# Design review: a minibinder against 4-carboxymuconolactone decarboxylase

The starting design was a 78-residue minibinder with three helices, modelled against a largely helical site on bacterial 4-carboxymuconolactone decarboxylase. Every structure and every effect on binding described here was computed, not measured.

Target sequence: MSAPDDRQGPTTDEERRAAGMRVRREVLGDAHVDRAVAAVTPLTADFQDFITRVAWGDLWQRPGLDRRTRSMLTLAITASLRHWDEFALHVKAAVHNGLTDDEIAEVCLHTAVYAGVPAANHALAVAKPILAELRAEG

Starting design: SIVDDLKGPGAKEMLALAREWAQEEAKRRGLSEEMKQLLLEAAAHAAKREGRKPGESPEQWMERVVRVLKDPSNPNNV

The predicted pose of the binder on its target:
């Protein structure tokens, strides 16, 4: 039986784009997506379309890992590679997807062992004010 | 669609303003019709999330929506 993703059967770019926008809003939150869309320029439009179709319309919809697990992987990868803007975004997304502060801390501990203490230390420094702000908002 | 979900007093006027805003921004930036529609949807999403404040005109509501969409406190990355 073919998987419902675009690797085994026909899925149009338009279908992937529509599904991708829906998944992107579910994972990252409507406020973030609205701002990203509102900021689009001719320079960035094709990149945003690519990410919407490929990351959100394909990868994040694959059945092999649930969203919580994909969120943990994204935190670990972005912290390990020092992509701090993306790490910060995905701390917020992780809370939206039901990760606890303790689970986010566990990802950072894992990162410390395999990518180094300095990366994990900085990841916690980035996460702490974000988590505090999210708790204060409600 | 989100455009169809925005209802209540002033919603039709607000959506008309959002369409004008999306049209002008798309023209100014040189965006495709596809991206123009996404701008309209972003404004409608923001309008619904923000809600209309007591005494706020549709124009004031739309101005506040635009401010929210441009707020630099949120990252613009994927």
């Amino acid at each position: 039986m073919s998987a419902p993703d675009d690797r085994q059967g026909p899925t149009t770019d338009e279908e992937r784009r529509a599904a991708g926008m829906r998944v992107r809003r579910e994972v990252l939150g409507d406020a973030h997506v609205d701002r990203a869309v509102a900021a689009v320029t001719p320079l960035t439009a094709d990149f945003q379309d690519f990410i919407t179709r490929v990351a959100w319309g394909d990868l994040w919809q694959r059945p092999g890992l649930d969203r919580r697990t994909r969120s943990m992987l994204t935190l670990a990868i972005t912290a390990s590679l020092r992509h701090w803007d993306e790490f910060a975004l995905h701390v917020k997304a992780a809370v939206h997807n039901g990760l606890t502060d303790d689970e986010i801390a566990e990802v950072c501990l894992h990162t410390a062992v395999y990518a180094g203490v300095p990366a994990a230390n900085h990841a916690l420094a980035v996460a702490k004010p974000i988590l505090a702000e999210l708790r204060a908002e409600g | 669609s989100i455009v169809d979900d925005l209802k209540g007093p002033g919603a039709k006027e607000m959506l008309a303003l959002a369409r004008e805003w999306a049209q002008e921004e798309a023209k100014r930036r040189g965006l495709s019709e596809e991206m123009k529609q996404l701008l309209l949807e972003a404004a409608a999403h923001a309008a619904k999330r923000e809600g209309r404040k007591p005494g706020e005109s549709p124009e004031q509501w739309m101005e506040r929506v635009v401010r929210v969409l441009k707020d630099p406190s949120n990252p613009n990355n994927v």

The binder's second helix ran along the site, with Glu34 forming a salt bridge to target Arg17, Met35 against target Val40, and Leu39 against target Val37 and Ala38. Further along, binder Ala42 sat on target Asp34 and Val37, and binder His45 on target Arg25. Binder Arg49 lay over target Asp30 and Ala31 and paired with the charge of target Asp34.

From the first helix, binder Arg29 hydrogen-bonded to the target backbone, while nearby binder Leu31 covered the target loop from Val40 to Pro42. The third helix placed Leu69 against target Asp34 and Ala38, and the binder's tail reached target Arg35 and Ile51. Each trial altered the working design, meaning the best one up to that point, and was compared with it.

## Around target Asp34 to Pro42

In trial 1, Arg29Gln left the design a weaker predicted binder. The arginine had hydrogen-bonded to the backbone of target Ala38 and Val40, whereas glutamine only grazed the target loop. Binder Leu31 also lost target Pro42, although binder Leu38 gained target Met21. Glutamine can donate hydrogen bonds, but probably lacked the reach to make these ones. Arg29 stayed.

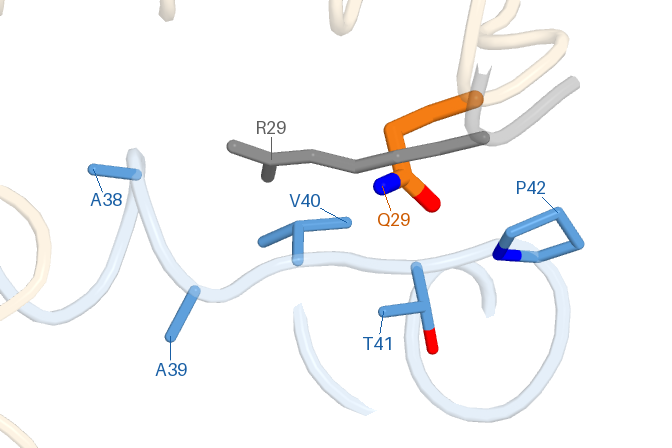
Arg29Gln beside target Ala38 through Pro42, with the old side chain in gray, the new one in orange and target residues in blue. Dashes in these pictures mark polar contacts in a single prediction; a bond that most other predictions lack is treated as absent in the text.

Judged against the working design, Val68Ile in trial 2 diminished predicted binding and was dropped. Both side chains, on the third helix, made only marginal contact with target Arg35. Elsewhere, binder Glu34 came close to the like charge of target Glu14. That repulsion may have contributed, but the contacts at the substituted position did not explain the loss.

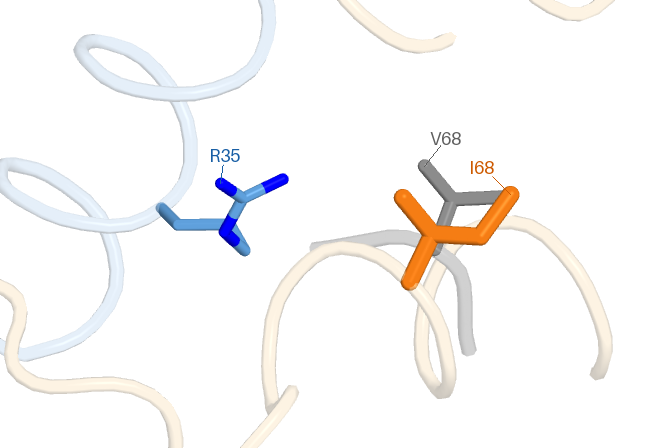
Val68Ile beside target Arg35.

When it came to Leu69Phe in trial 3, modelled binding got worse. Phenylalanine rested on target Asp34 and Ala38, just as leucine had, so the partners alone gave no reason for the result. A rigid aromatic ring may have fitted this helix surface less well than the smaller, branched leucine, which was retained.

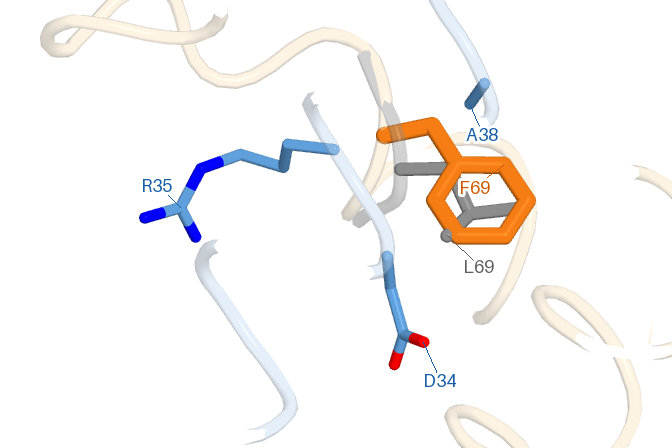
Leu69Phe with target Asp34, Arg35 and Ala38.

In trial 4, Asp71Gln made the design a stronger predicted binder and was carried forward. The aspartate, in the loop after the third helix, had lain against target Arg35. Glutamine scarcely reached that arginine, and binder Ser73 settled against it instead. Removing an acid beside an arginine might look costly, but the pair had shown no salt bridge, and the neutral residue perhaps let the tail sit more comfortably.

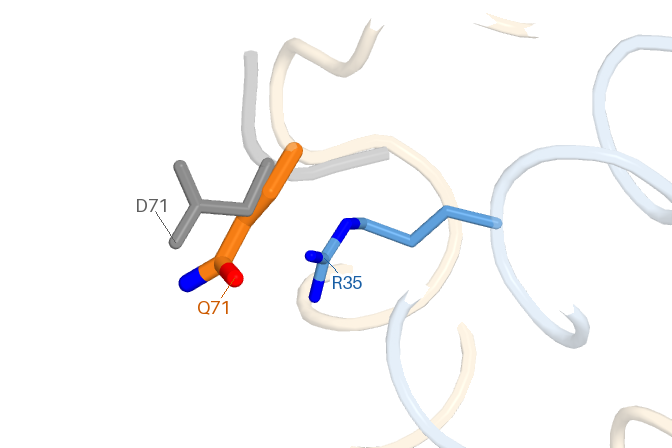
Asp71Gln beside target Arg35.

Compared with the new working design, Leu31Asp in trial 5 reduced computed binding and was rejected. Leucine had covered target Val40, Thr41 and Pro42, while aspartate found no lasting partner. Binder Leu39 and Leu69 both lost target Ala38, though binder Arg29 gained a hydrogen bond to the backbone of target Val37. A carboxylate is costly to take out of water, and this mostly nonpolar patch probably offered little in return.

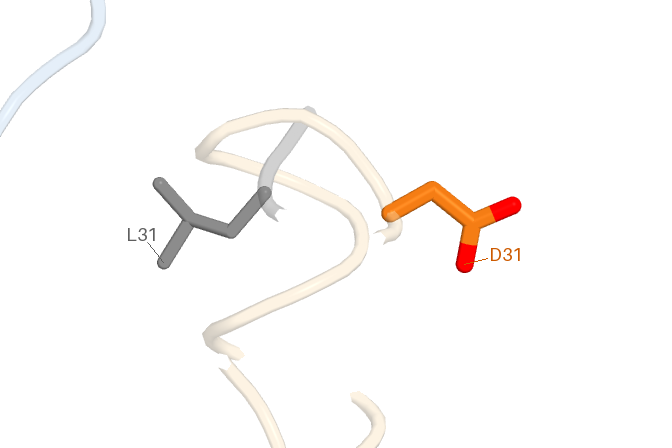
Leu31Asp, with the old binder laid onto the new pose and no target residue near enough to draw.

With Ala42Gly in trial 6, predicted binding got far worse, and alanine was kept. It had nestled against target Asp34 and Val37 from the middle of the second helix. The glycine variant could not be placed reliably on the target, so its contacts were unknown. Glycine both removes a packing methyl group and destabilizes helices, and either effect could have mattered.

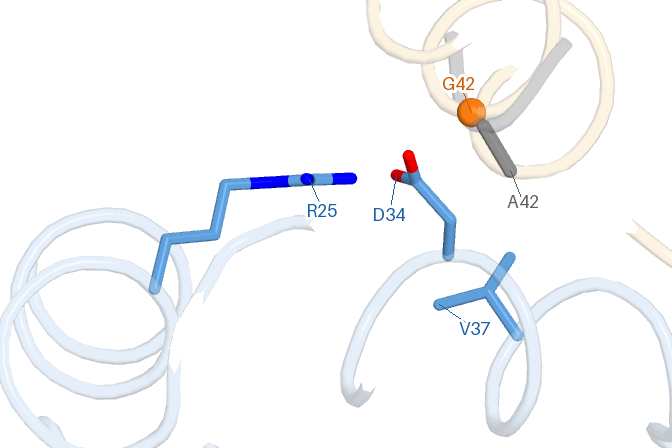
Ala42Gly with target Arg25, Asp34 and Val37.

## The binder's third helix and tail

Trial 7 repeated Val68Ile, now alongside binder Gln71, and left an about equally good predicted binder. Either side chain again merely brushed target Arg35, while binder Asn74 gained contact with target Asp85. The substitution was not kept. Its differing outcomes suggested that the effect of a peripheral residue can depend on the surrounding sequence.

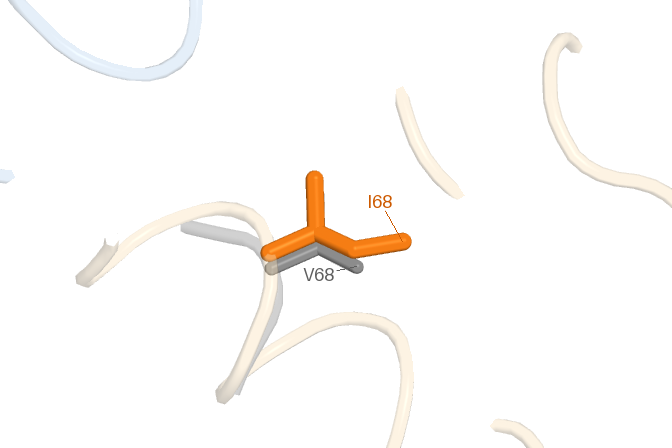
Val68Ile, with no target residue close enough to be shown.

Against the working design, Asn74His in trial 8 brought no clear change in modelled binding. Asparagine had hovered at the edge of target His32, Asp85 and Glu86, and histidine made firmer contact with that aspartate. The added packing apparently counted for little at this tail position, and Asn74 remained.

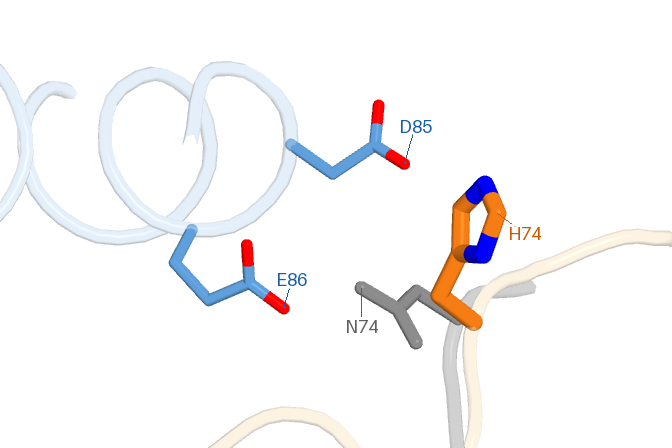
Asn74His with target Asp85 and Glu86.

As for Asn77Phe in trial 9, predicted binding stayed about where it was. Asparagine had leaned on and hydrogen-bonded to target Arg24, with a backbone hydrogen bond to target Trp56. Phenylalanine made backbone bonds to both and spread across target Arg24, Ala36, Val37, Gln48 and Ile51. The wider packing may only have offset the loss of a polar side chain, and it was not adopted.

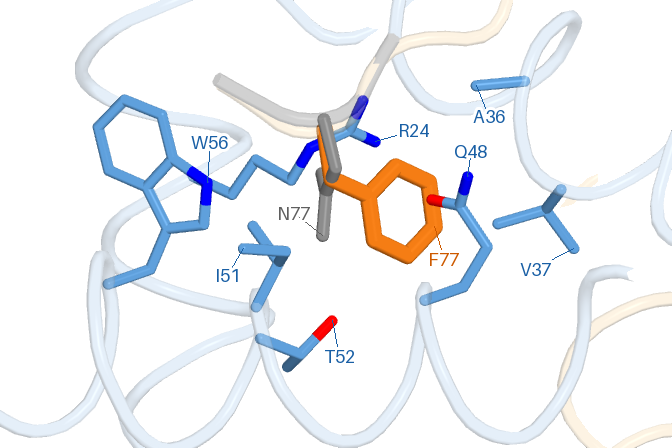
Asn77Phe among target Arg24, Ala36, Val37, Gln48, Ile51, Thr52 and Trp56.

## Near target Arg24 and Arg25

In trial 10, His45Ser produced a stronger predicted binder and joined the working design. Histidine, on the second helix, had simply rested against target Arg25, whereas serine hydrogen-bonded to both target Arg25 and Asp34. Binder Ala46 gained a backbone hydrogen bond to target Asp34, and binder Ile2 came against target Arg25. The small hydroxyl side chain plausibly let the helix approach more closely while satisfying both charged neighbors.

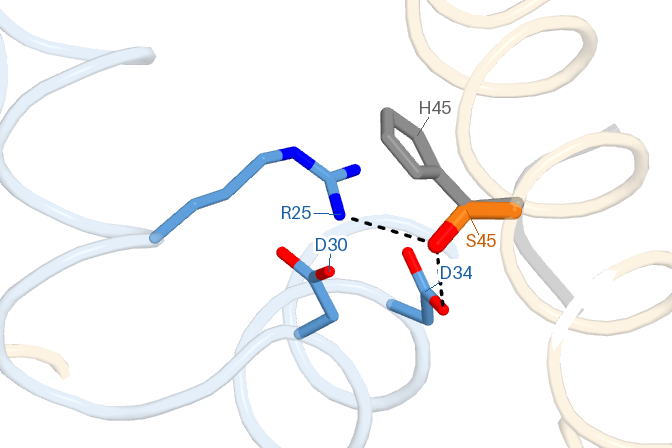
His45Ser with target Arg25, Asp30 and Asp34.

Judged against that design, Asn74Lys with Asn77His in trial 11 conferred no real change in computed binding. Binder position 74 exchanged glancing contacts with target His32, Asp85 and Glu86 for an equally faint one with target Lys92. Binder Asn77 had hydrogen-bonded to target Arg24, Gln48 and Trp56, but histidine held no steady contact, and binder Val78 lost its backbone bond to target His90. The pair was not kept, though its tolerance suggested that these tail bonds contributed little.

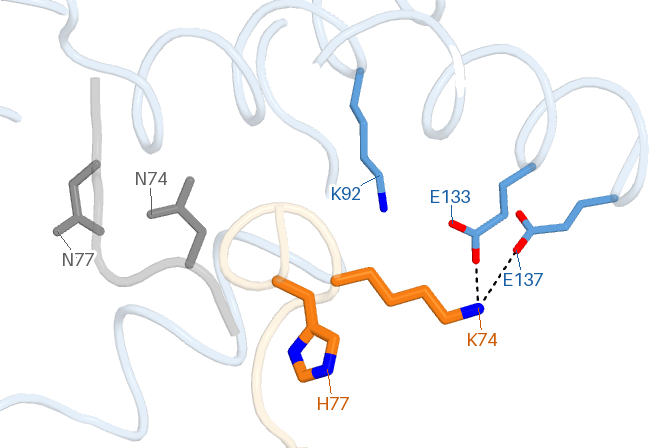
Asn74Lys and Asn77His with target Lys92, Glu133 and Glu137, the old binder laid onto the new pose.

## Target Arg17 and the surface around Ala38 and Val40

When trial 12 combined Glu34Leu and Met62Phe, predicted binding held about level, and neither was retained. Binder Glu34 by then lay against target Arg17 without its initial salt bridge, and leucine kept that contact, so the negative charge seemed dispensable. Binder position 62, on the third helix, had no consistent target partner as either methionine or phenylalanine.

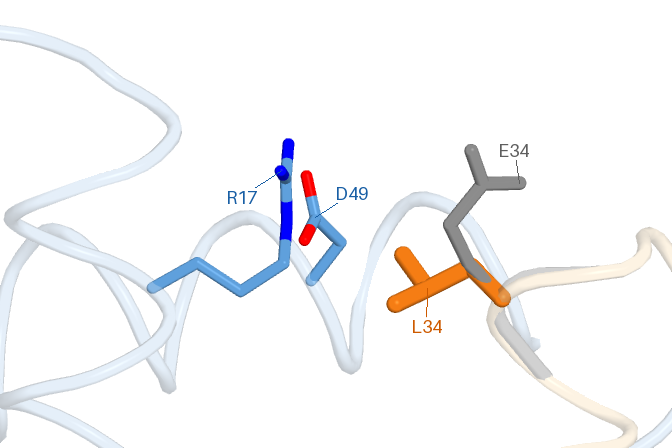
Glu34Leu with target Arg17 and Asp49.

In trial 13, Leu69Tyr left the design a far weaker predicted binder and was discarded. Leucine had sat on target Asp34 and Ala38, but the tyrosine variant gave no trustworthy arrangement to inspect. Together with the phenylalanine result, this pointed to a spot poorly suited to aromatic rings. The hydroxyl may have added crowding, although the two rings were tried in different working designs.

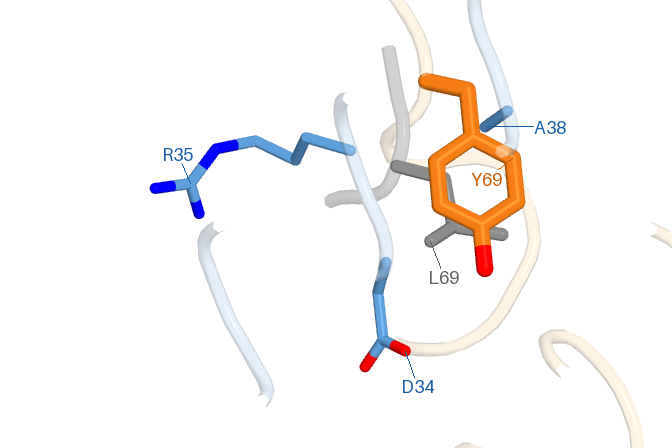
Leu69Tyr laid onto the earlier design's pose, with target Asp34, Arg35 and Ala38.

Relative to the working design, Arg29Tyr in trial 14 diminished modelled binding. Tyrosine lay against target Pro42 but gave up the hydrogen bonds to the backbone of target Ala38 and Val40. Binder Leu31 also lost target Val40, and binder Leu39 lost target Ala38. As with glutamine, losing the arginine disturbed neighboring packing, which suggested that it helped hold this edge in place. Arg29 again stayed.

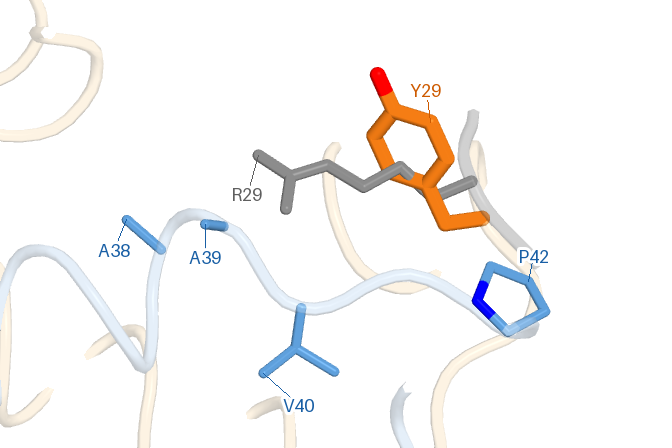
Arg29Tyr with target Ala38, Ala39, Val40 and Pro42.

With Glu34Tyr and Met35Asn together in trial 15, predicted binding got better, and both were carried forward. Near the start of the second helix, tyrosine took over glutamate's contact with target Arg17. Methionine had pressed against target Val40, while asparagine only skimmed target Val40 and Ala45. An aromatic face can pair well with an arginine, but neither substitution was tried alone, so the gain could be assigned only to the pair.

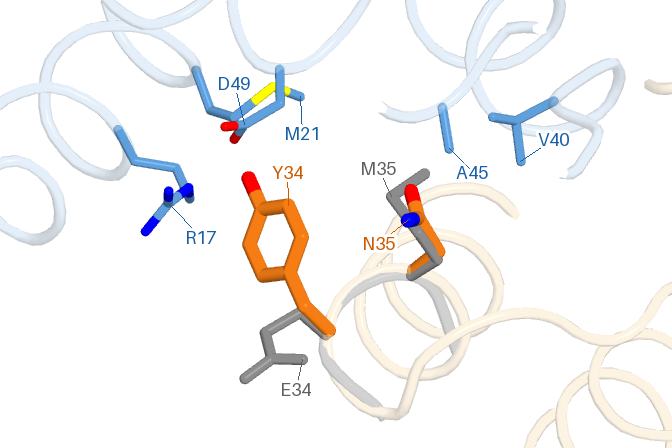
Glu34Tyr and Met35Asn with target Arg17, Met21, Val40, Ala45 and Asp49.

## The binder's C-terminus near target Ile51

In trial 16, Val78Ile yielded an about equally good predicted binder and was not adopted. Both versions of the terminal residue met target Ile51 and made a backbone hydrogen bond to target His90. The extra carbon found no new partner, consistent with valine already being large enough.

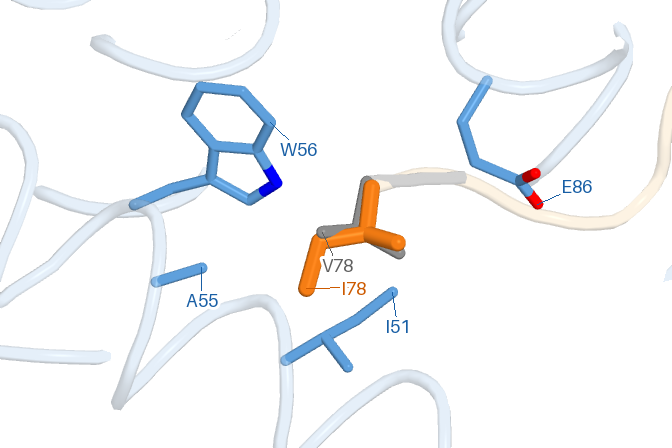
Val78Ile with target Ile51, Ala55, Trp56 and Glu86.

Set against the working design, Asn77Thr in trial 17 made no appreciable difference to computed binding. Asparagine's hydrogen bonds to target Arg24, Gln48 and Trp56 gave way to faint contacts with target Arg24, His32, Ile51, Glu86 and Leu89. Meanwhile, binder Asn74 gained a hydrogen bond to target Asp85, and binder Pro75 met target Ala36. The tail appeared able to trade one set of contacts for another, and Asn77 remained.

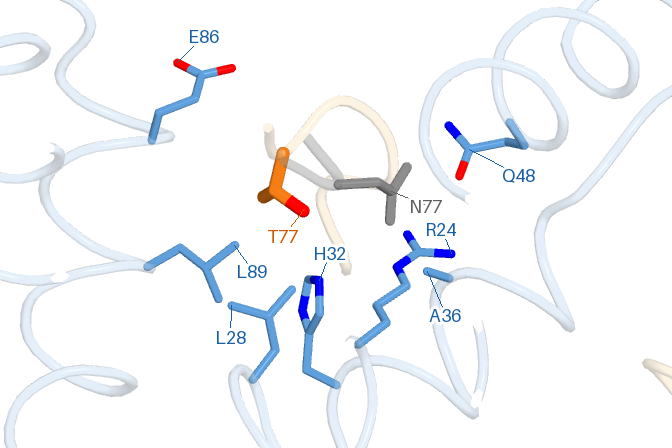
Asn77Thr with target Arg24, Leu28, His32, Ala36, Gln48, Glu86 and Leu89.

## The interface as a whole

The best design overall came from trial 15 and carried Glu34Tyr, Met35Asn, His45Ser and Asp71Gln. Its predicted binding was far better than that of the start, and its interface was modelled with confidence.

Final design: SIVDDLKGPGAKEMLALAREWAQEEAKRRGLSEYNKQLLLEAAASAAKREGRKPGESPEQWMERVVRVLKQPSNPNNV

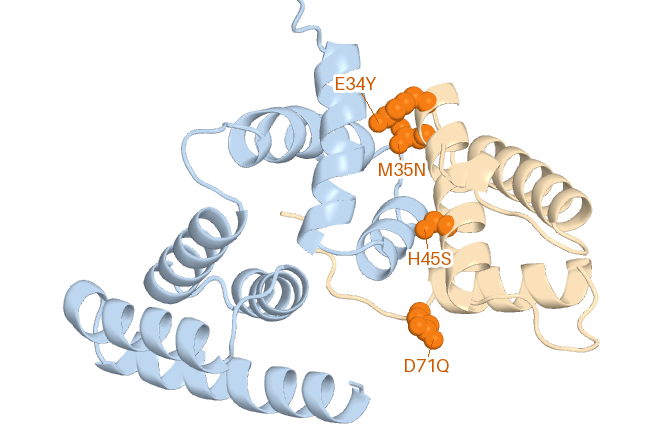
The whole final complex, with the target in pale blue, the binder in pale orange and side chains that differ from the start as orange spheres.

The predictions favored compact nonpolar side chains against target Asp34, Val37 and Ala38: alanine at binder position 42 and leucine at 69. At the adjoining target loop, they favored binder Arg29 for backbone hydrogen bonds and binder Leu31 for nonpolar cover. Binder Leu39 and Arg49 also held their places on this surface, but were never varied.

At binder position 45, the predictions preferred a small hydroxyl residue able to link target Arg25 and Asp34. They also preferred neutral glutamine to aspartate at binder position 71, and favored binder Tyr34 and Asn35 as a pair. Tail positions 74, 77 and 78 accepted every replacement tried without a predicted gain, even when contacts were added.

The changes to avoid, by these predictions, were above all glycine at binder position 42 and tyrosine at 69, followed by phenylalanine at 69, aspartate at 31, and glutamine or tyrosine at 29. Isoleucine at binder position 68 was at best neutral.